# Substitutions in a nanobody designed against Rothia HisH

A loop methionine, surrounded by binder side chains in the starting model, was the most distinctive residue of the site. The target was HisH from Rothia, a subunit of imidazole glycerol phosphate synthase. All structures and binding effects described here were inferred by computation, not observed in experiments.

Target sequence: MPVPAEPTPAATTPVETESVQNAQTARPVVAVLGEPGTRGALVKLLQDAGADVIVTAVPDQLREADGMVVAGGASSLEAYEDLKAKDAERVIGRRVAGGRPVLAAGAALSCLFDSVTVEHPQMGQVQVQCMGEWPGESVELSARDLAPGASALRSSSDSTLLKDLEGEAHFKSEHGVFEWAFDQSIEYIAPPAVTWTVTEPAYIAAVENGPLTAVQFCPVGSGELGAEFMRRWVESLAVTGRLSSESLSSGDSATAAGGN

Starting nanobody: QLQLQESGPGLVKPSETLSLTCTVSGGSIDRVIYVWSWIRQPPGKGLEWIGHIVFSGTTKYNPSLKNRVTISVDTSKNQFSLKLSSVTAADTAVYYCARFSLVTLDEDSRGQGTLVTVSS

This is the structural model for those sequences.
């Protein structure tokens, strides 16, 4: 037993202590951005993947959840409009800066790039600035003679969430990002893992970048590939205890003993 | 009900700057899915797109007017504005502000228009 210079040891310290506390509650809490009572298929997918799920637009719940999910359908601009209307951009930024997981799915992937460009019949190209978490431009698939549909994935060998998954993912989004413009000179953190479609031209199907994960495909509509992706993502979450169903029902923090 | 209303001087001298403001009521200008445009119609001619601005301040201008046009947005006042410098008689027109949807790709609201005459 050589060196142990590294106390990872074991795991004894971090893992066991954390595991014991978290194993008693077992499931990470995932907050899905939305109106309560909506997103039923996504909720079921996350529950089947091992999460307790709340659908909410309340910033404190989004911030304190073990994972946060934002999903869009076909339109990247409508997905971004929804993020702005619910004031979720700031929460996403704070979560990512704090190392806390965020998953953006479907059209929401475009919101994380610098911009979305729409071809307008009268005005030509119209560029709308987005969150700029990653450099790059999302453009209409039709501008590259593509349409939403199914594609197999070409995953980076560094992908932990998509590596070796077989089958096709289903893409609903009308936009895609066709170039990865990330500056590789940033050396202190592992580089992002990028998964591509096998279309011609190929576009980004997913990015795994520390706490921030984005997939262009619809996990709900992608069969077993989508289910396994989601299981892997949920399994990657730490159970922190910051948000629980008990704290949600308590609501009355000002009255310590009042109890509910 | 969304309404757009143009305001500004109806008479501008040659070589000066035409300045108009569009006031938006019944809806917010700070919306991702819309583009806020200036359009004009010179006497006896068709509509001419001048330029547009999106909520974040990004603009695009008609290339034939590009060096003379400035469009800006003030979300706190729910307004966007047009400045057209170095005007000539060719800039006499009815000026409209309009909203276009980036989702439906249609113009879905237009102001009633204001005539601006360039004359000494």
């Amino acid at each position: 037993m050589p060196v142990p210079a590294e106390p990872t040891p074991a795991a004894t310290t971090p893992v066991e202590t954390e595991s014991v506390q978290n194993a008693q509650t077992a499931r990470p809490v995932v907050a899905v951005l939305g109106e309560p009572g909506t997103r039923g298929a996504l909720v079921k997918l996350l529950q089947d993947a091992g999460a307790d799920v709340i659908v909410t637009a309340v910033p404190d719940q989004l911030r304190e959840a073990d994972g946060m999910v934002v999903a869009g359908g076909a339109s990247s601009l409508e997905a971004y409009e929804d993020l702005k209307a619910k004031d979720a951009e700031r929460v996403i930024g704070r979560r990512v800066a704090g190392g806390r997981p965020v998953l953006a799915a479907g059209a929401a992937l475009s919101c994380l790039f610098d911009s979305v460009t729409v071809e307008h019949p009268q005005m030509g190209q119209v560029q709308v600035q987005c969150m700029g978490e990653w450099p790059g431009e999302s453009v209409e698939l039709s501008a590259r003679d593509l349409a939403p549909g199914a594609s197999a994935l070409r995953s980076s060998s560094d992908s932990t969430l998509l590596k070796d998954l077989e089958g096709e993912a289903h893409f609903k989004s009308e936009h895609g990002v066709f170039e990865w413009a990330f500056d590789q000179s940033i050396e202190y953190i592992a580089p992002p893992a990028v998964t591509w479609t096998v279309t011609e031209p190929a576009y980004i199907a997913a990015v795994e970048n520390g706490p921030l994960t984005a997939v262009q495909f619809c996990p709900v509509g992608s069969g077993e590939l989508g289910a396994e992706f989601m299981r892997r993502w949920v399994e990657s979450l730490a159970v922190t205890g910051r948000l629980s169903s008990e704290s949600l029902s308590s609501g009355d923090s000002a009255t310590a003993a009042g109890g509910n | 009900q969304l309404q757009l209303q143009e305001s500004g001087p109806g008479l501008v001298k040659p070589s000066e700057t035409l300045s108009l403001t569009c006031t938006v009521s019944g809806g917010s200008i700070d919306r991702v899915i819309y583009v806020w445009s200036w359009i004009r119609q010179p006497p006896g001619k068709g509509l001419e797109w001048i330029g547009h601005i999106v909520f974040s301040g990004t603009t695009k201008y008609n290339p034939s007017l590009k060096n003379r046009v400035t469009i800006s947005v003030d979300t706190s006042k729910n307004q966007f504005s047009l400045k057209l410098s170095s005007v000539t008689a060719a800039d006499t027109a009815v000026y409209y502000c309009a909203r276009f949807s980036l989702v439906t790709l249609d113009e879905d609201s237009r102001g009633q228009g204001t005539l601006v005459t360039v004359s000494s």

Numbering is sequential along each chain and follows no antibody scheme. The methionine, target Met123, lay against binder Val35, Trp49, His52 and Phe100. CDR1 met a target helix carrying Leu77, Tyr80, Glu81 and Lys84, CDR2 reached the strand from Gln125 to Gln129, and CDR3 touched the helix and the loop at His120. A script made each design from the best so far, called the parent.

## Design 1: I33V/V54T/F100Y

Binder Ile33 rested on target Leu77 and Glu81, Val54 grazed the strand, and Phe100 contacted His120 and Met123. Predicted affinity was higher, and this design became the parent. Val33 added target Glu78, Thr54 stayed peripheral, and Tyr100 kept Met123 but not His120. These shifts did not clearly explain the gain, and no substitution could be credited alone.

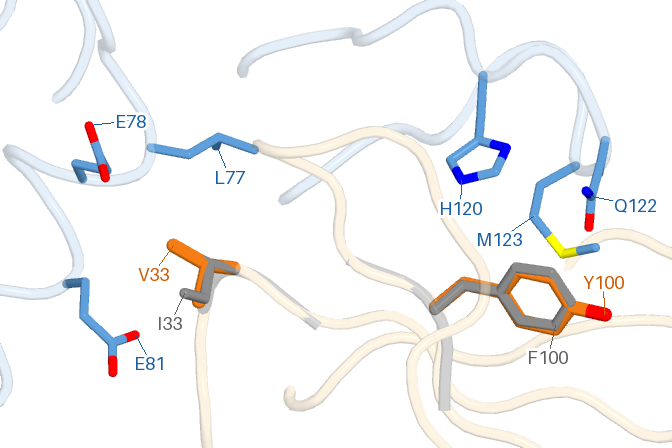
I33V and F100Y near target Leu77, Glu81 and Met123, with old side chains gray, new ones orange and target residues blue. In every panel, a dashed line is a polar contact in that particular model; some don't hold up in repeat predictions, and the text doesn't count them.

## Design 2: H52L/S101T/L102F

Binder His52 touched target Met123 and Val126, the Ser101 backbone hydrogen-bonded to His120, and Leu102 lay against Leu77 and Val126. Computed binding went down sharply, and the parent was kept. Leu52 retained only Met123, Thr101 made no stable contact, and binder Tyr100 left Met123. Although Phe102 added target Val118 and new hydrogen bonds appeared, packing on the helix was reduced, suggesting a poorer overall fit.

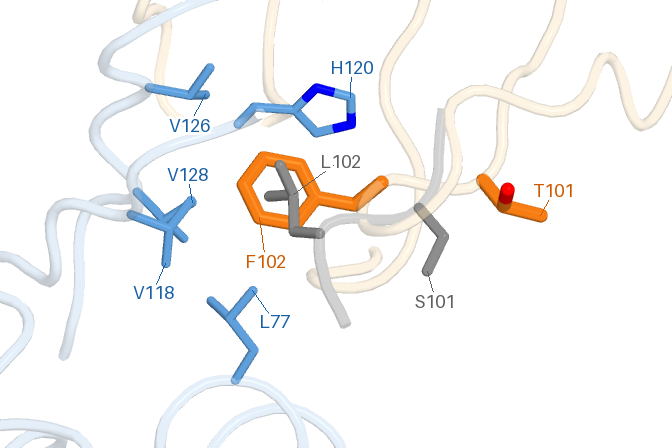
L102F and S101T with target Leu77, Val118, His120 and Val126.

## Design 3: V33I/S56D/Y100F

Binder Val33 sat on the target helix, Ser56 hydrogen-bonded to Gln129, and Tyr100 touched Met123. Predicted binding was essentially unchanged, so the parent stayed. Ile33 and Phe100 recovered their starting contacts, Phe100 added target Gln122, and Asp56 bonded to the Gln129 backbone. Close chemical relatives appeared acceptable at binder positions 33 and 100.

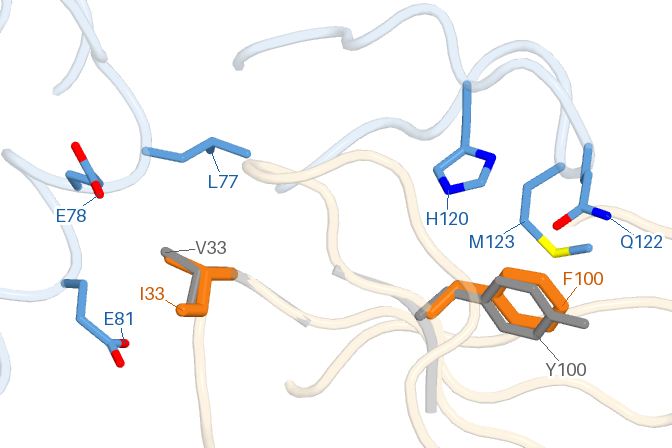
V33I and Y100F with target Leu77, Glu81, His120 and Met123.

## Design 4: V32I/K60N/L102F

Binder Val32 nestled among target Leu77, Tyr80, Glu81 and Lys84, Lys60 skimmed Met123 to Gln125, and Leu102 contacted Leu77 and Val126. Predicted affinity was far lower, and the design was discarded. The nanobody could not be placed reliably. Added bulk at 32 or 102 may have crowded the helix; L102F had also accompanied the large loss in design 2, though neither design isolated it.

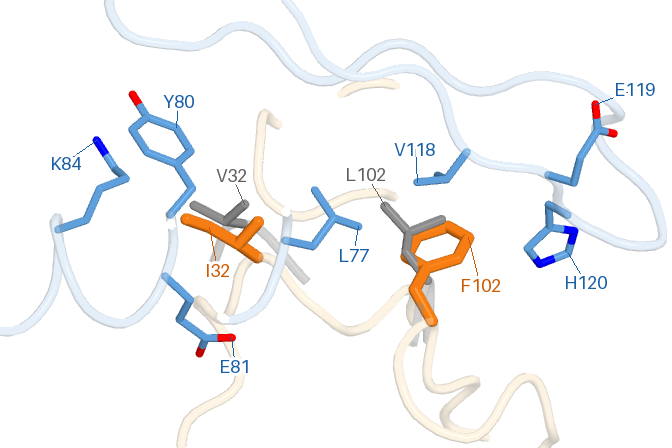
V32I and L102F with target Leu77, Tyr80, Glu81 and Lys84.

## Design 5: F55L

Binder Phe55 leaned on target Lys84. With leucine there, computed binding held about level, and the parent was retained. Leu55 only brushed Lys84, and binder Val32 lost target Leu77, so the phenyl ring's packing probably contributed little.

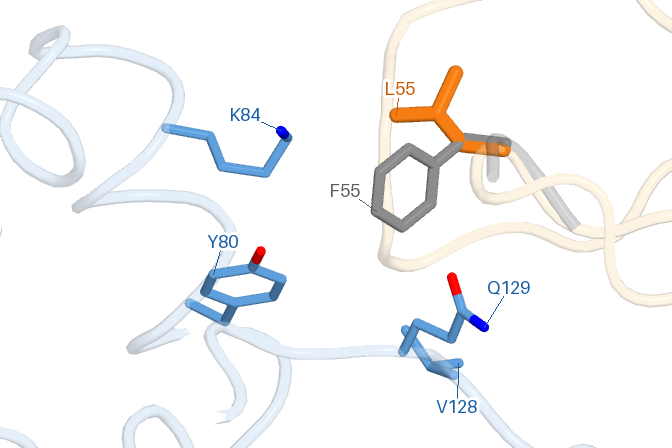
F55L with target Tyr80, Lys84, Val128 and Gln129.

## Design 6: S37H

Binder Ser37 lay just within reach of target Met123. Predicted binding was weaker, and serine was kept. His37 packed against Met123 and binder Tyr100 gained a hydrogen bond to His120, but binder His52 lost Met123 and Leu105 lost Pro121. The larger ring probably made its contact by displacing neighbours around the loop.

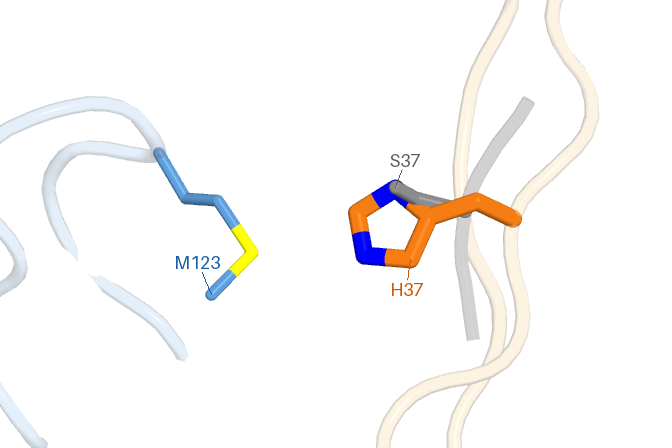
S37H beside target Met123.

## Design 7: R31Y/S56G/K60R

Binder Arg31 formed a salt bridge with target Glu81, Ser56 bonded to Gln129, and Lys60 made only glancing contact. Computed binding went down, leaving the parent in place. Tyr31 still touched Glu81 but could not pair with its charge, and Gly56 lost the Gln129 bond. New hydrogen bonds, including one from Arg60 to the target Gln125 backbone, apparently did not compensate.

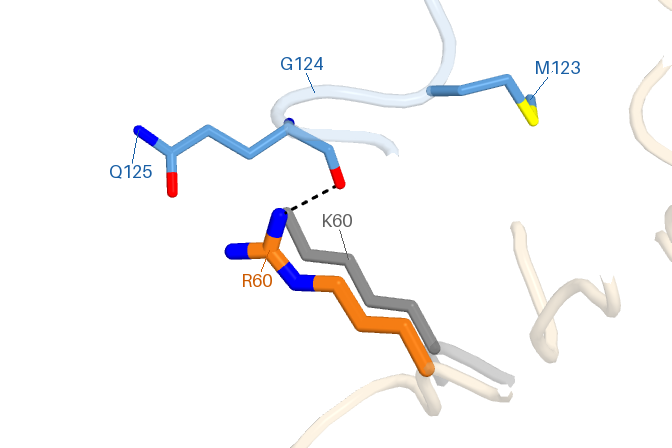
K60R with target Met123, Gly124 and Gln125.

## Design 8: S101K

Binder Ser101 engaged target His120 through its backbone. This substitution alone made predicted affinity much lower and was rejected. Lys101 found no lasting partner, and binder Tyr100, Val103 and Leu105 lost their packing on Met123, Glu78 and Pro121, respectively, with Leu105 shifting onto Met123. A long, positive side chain here probably disturbed the shape of CDR3.

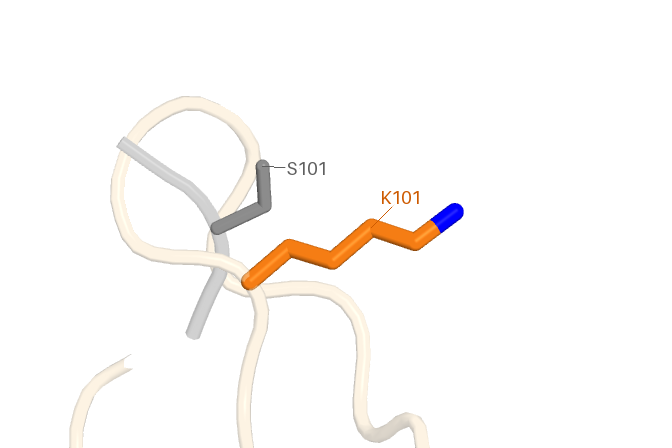
S101K, with no target residue near enough to be drawn.

## Design 9: S56L/Y100L/L105S

Binder Ser56 contacted target Gln129, Tyr100 met Met123, and Leu105 covered His120 and Pro121. Predicted binding was far weaker, and the parent stood. No dependable model of the complex emerged. Removing a polar group at the strand, an aromatic ring and a hydrophobic contact at the loop could each have contributed.

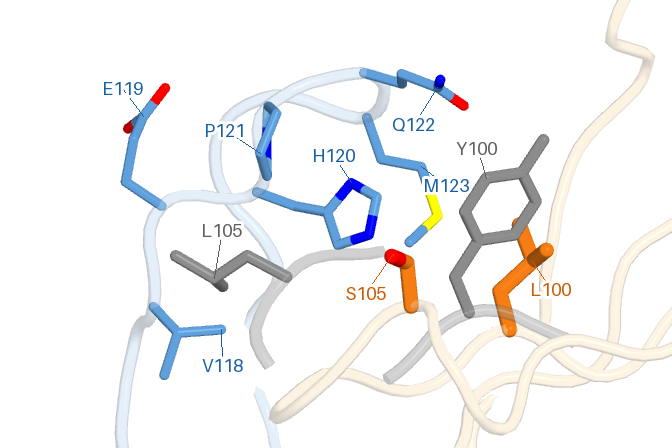
Y100L and L105S with target His120, Pro121 and Met123.

## Design 10: F55D/S56L/S101F

Binder Phe55 touched target Lys84, while Ser56 and Ser101 hydrogen-bonded to Gln129 and His120. Computed binding fell steeply, and nothing was carried forward. The binding mode was too uncertain to assign contacts. Bulk at 101 was a plausible cause, given design 8, but S56L was also shared with design 9, and F55D could not be excluded.

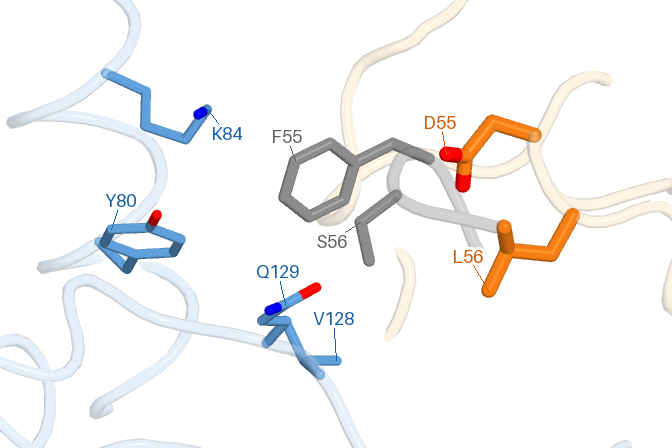
F55D and S56L with target Lys84, Val128 and Gln129.

## Design 11: S56D/T58S/Y100F

Binder Ser56 bonded to target Gln129, Thr58 grazed Gln127 and Gln129, and Tyr100 rested on Met123. Predicted affinity was similar, and the parent remained. Asp56 and Phe100 repeated their contacts from design 3, while Ser58 hardly reached Gln127. The tyrosine hydroxyl at 100 again seemed dispensable.

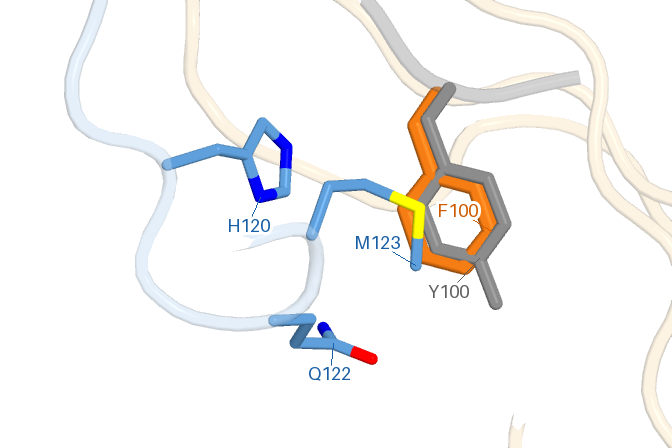
Y100F with target His120, Gln122 and Met123.

## Design 12: F55P/V103L/L105H

Binder Phe55 lay against target Lys84, Val103 against Glu78, and Leu105 against His120 and Pro121. The design had weaker predicted binding and was set aside. Pro55 lost steady contact, Leu103 added target Leu77 as binder Val32 lost it, and His105 kept the loop contacts. Proline may have distorted CDR2, or Leu103 may have competed with Val32.

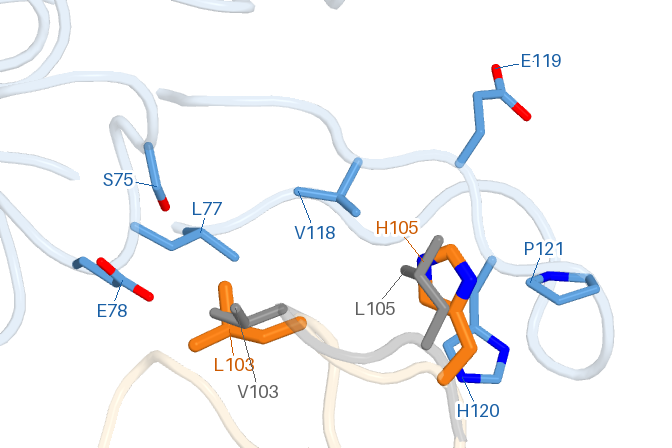
L105H and V103L with target Leu77, Glu78, His120 and Pro121.

## Design 13: F55Y

Binder Phe55 packed only against target Lys84. Adding a hydroxyl made predicted binding stronger, and this design became the parent. Tyr55 kept Lys84, gained Val128 and hydrogen-bonded to the Gln129 backbone. Since leucine had roughly matched phenylalanine, the gain probably came from this added link to the strand.

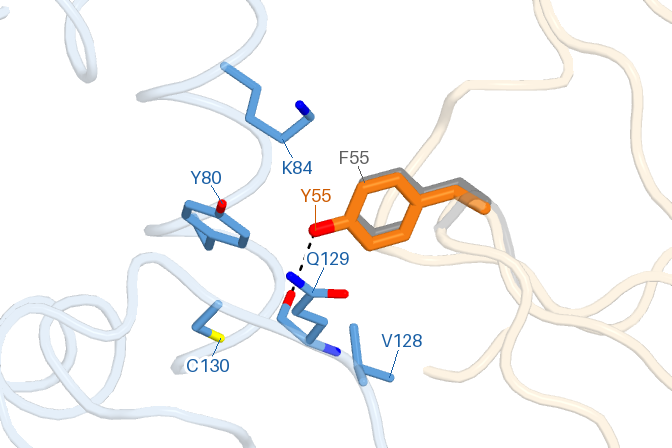
F55Y with target Lys84, Val128 and Gln129.

## Design 14: V35A/K60G/S101D

Binder Val35 contacted target Met123 and Val126, Lys60 skirted Met123 to Gln125, and the Ser101 backbone bonded to His120. Computed binding went up, and all three substitutions passed into the parent. Ala35 kept Met123, while Gly60 and Asp101 had no steady contacts. Binder His52 now reached Val126 and the Leu105 backbone bonded to His120, although Tyr100 lost packing on Gln122. Smaller residues may have let the target loop settle, and aspartate may have suited the CDR3 conformation, but the effects were not separated.

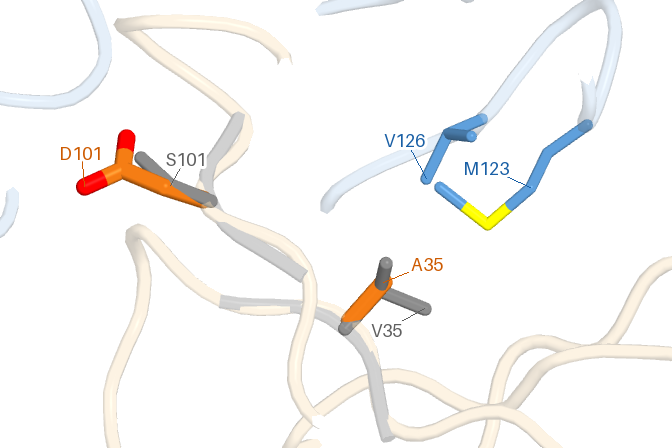
V35A and S101D with target Met123 and Val126.

## Design 15: T58S

Binder Thr58 lightly touched target Gln127. Predicted affinity stayed about the same, and threonine was retained. Ser58 formed a hydrogen bond to the Gln127 backbone, which perhaps only replaced one to water.

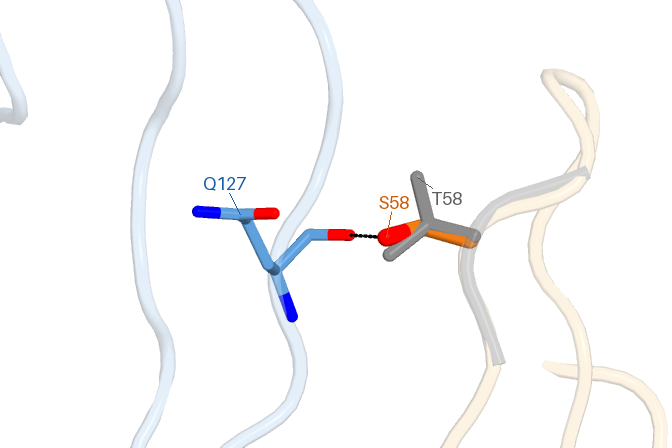
T58S beside target Gln127.

## The resulting nanobody

Design 14 was the best overall, carrying I33V/V35A/V54T/F55Y/K60G/F100Y/S101D. Its predicted binding was far stronger than that of the starting nanobody, and its interface was modelled with confidence.

Final sequence: QLQLQESGPGLVKPSETLSLTCTVSGGSIDRVVYAWSWIRQPPGKGLEWIGHITYSGTTGYNPSLKNRVTISVDTSKNQFSLKLSSVTAADTAVYYCARYDLVTLDEDSRGQGTLVTVSS

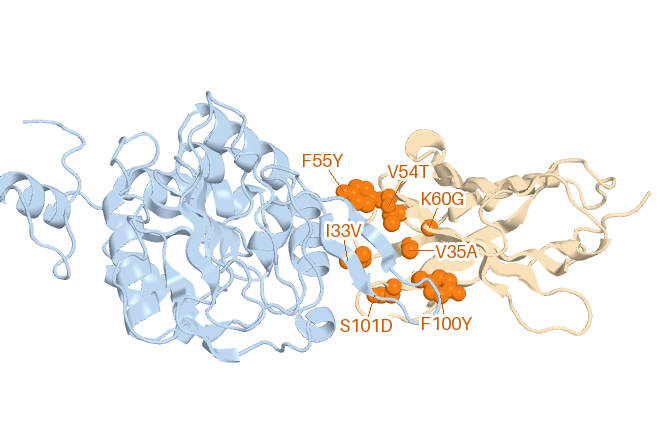
The whole final complex, with the target pale blue, the binder pale orange and side chains that differ from the start as orange spheres.

## What the predictions favored

At the target helix, the predictions favored binder Arg31 paired with Glu81, alongside aliphatic residues: Val32, valine or isoleucine at 33, Leu102 and Val103. Around target Met123, they favored an aromatic enclosure of binder Trp49, His52 and tyrosine or phenylalanine at 100, with small residues at 35 and 37 and Leu105 over target His120 and Pro121. At the strand, they favored binder Tyr55, the only gain traced to a single substitution, and serine or aspartate at 56 facing target Gln129.

The clearest things to avoid in the binder were histidine at 37 and lysine at 101, where serine or aspartate was accommodated. Threonine or phenylalanine at 101, phenylalanine at 102, leucine at 56 and loss of the charge at 31 were disfavored too, but were tested only in combinations. New contacts gained at the expense of existing packing on the helix or Met123 generally came with weaker predicted binding.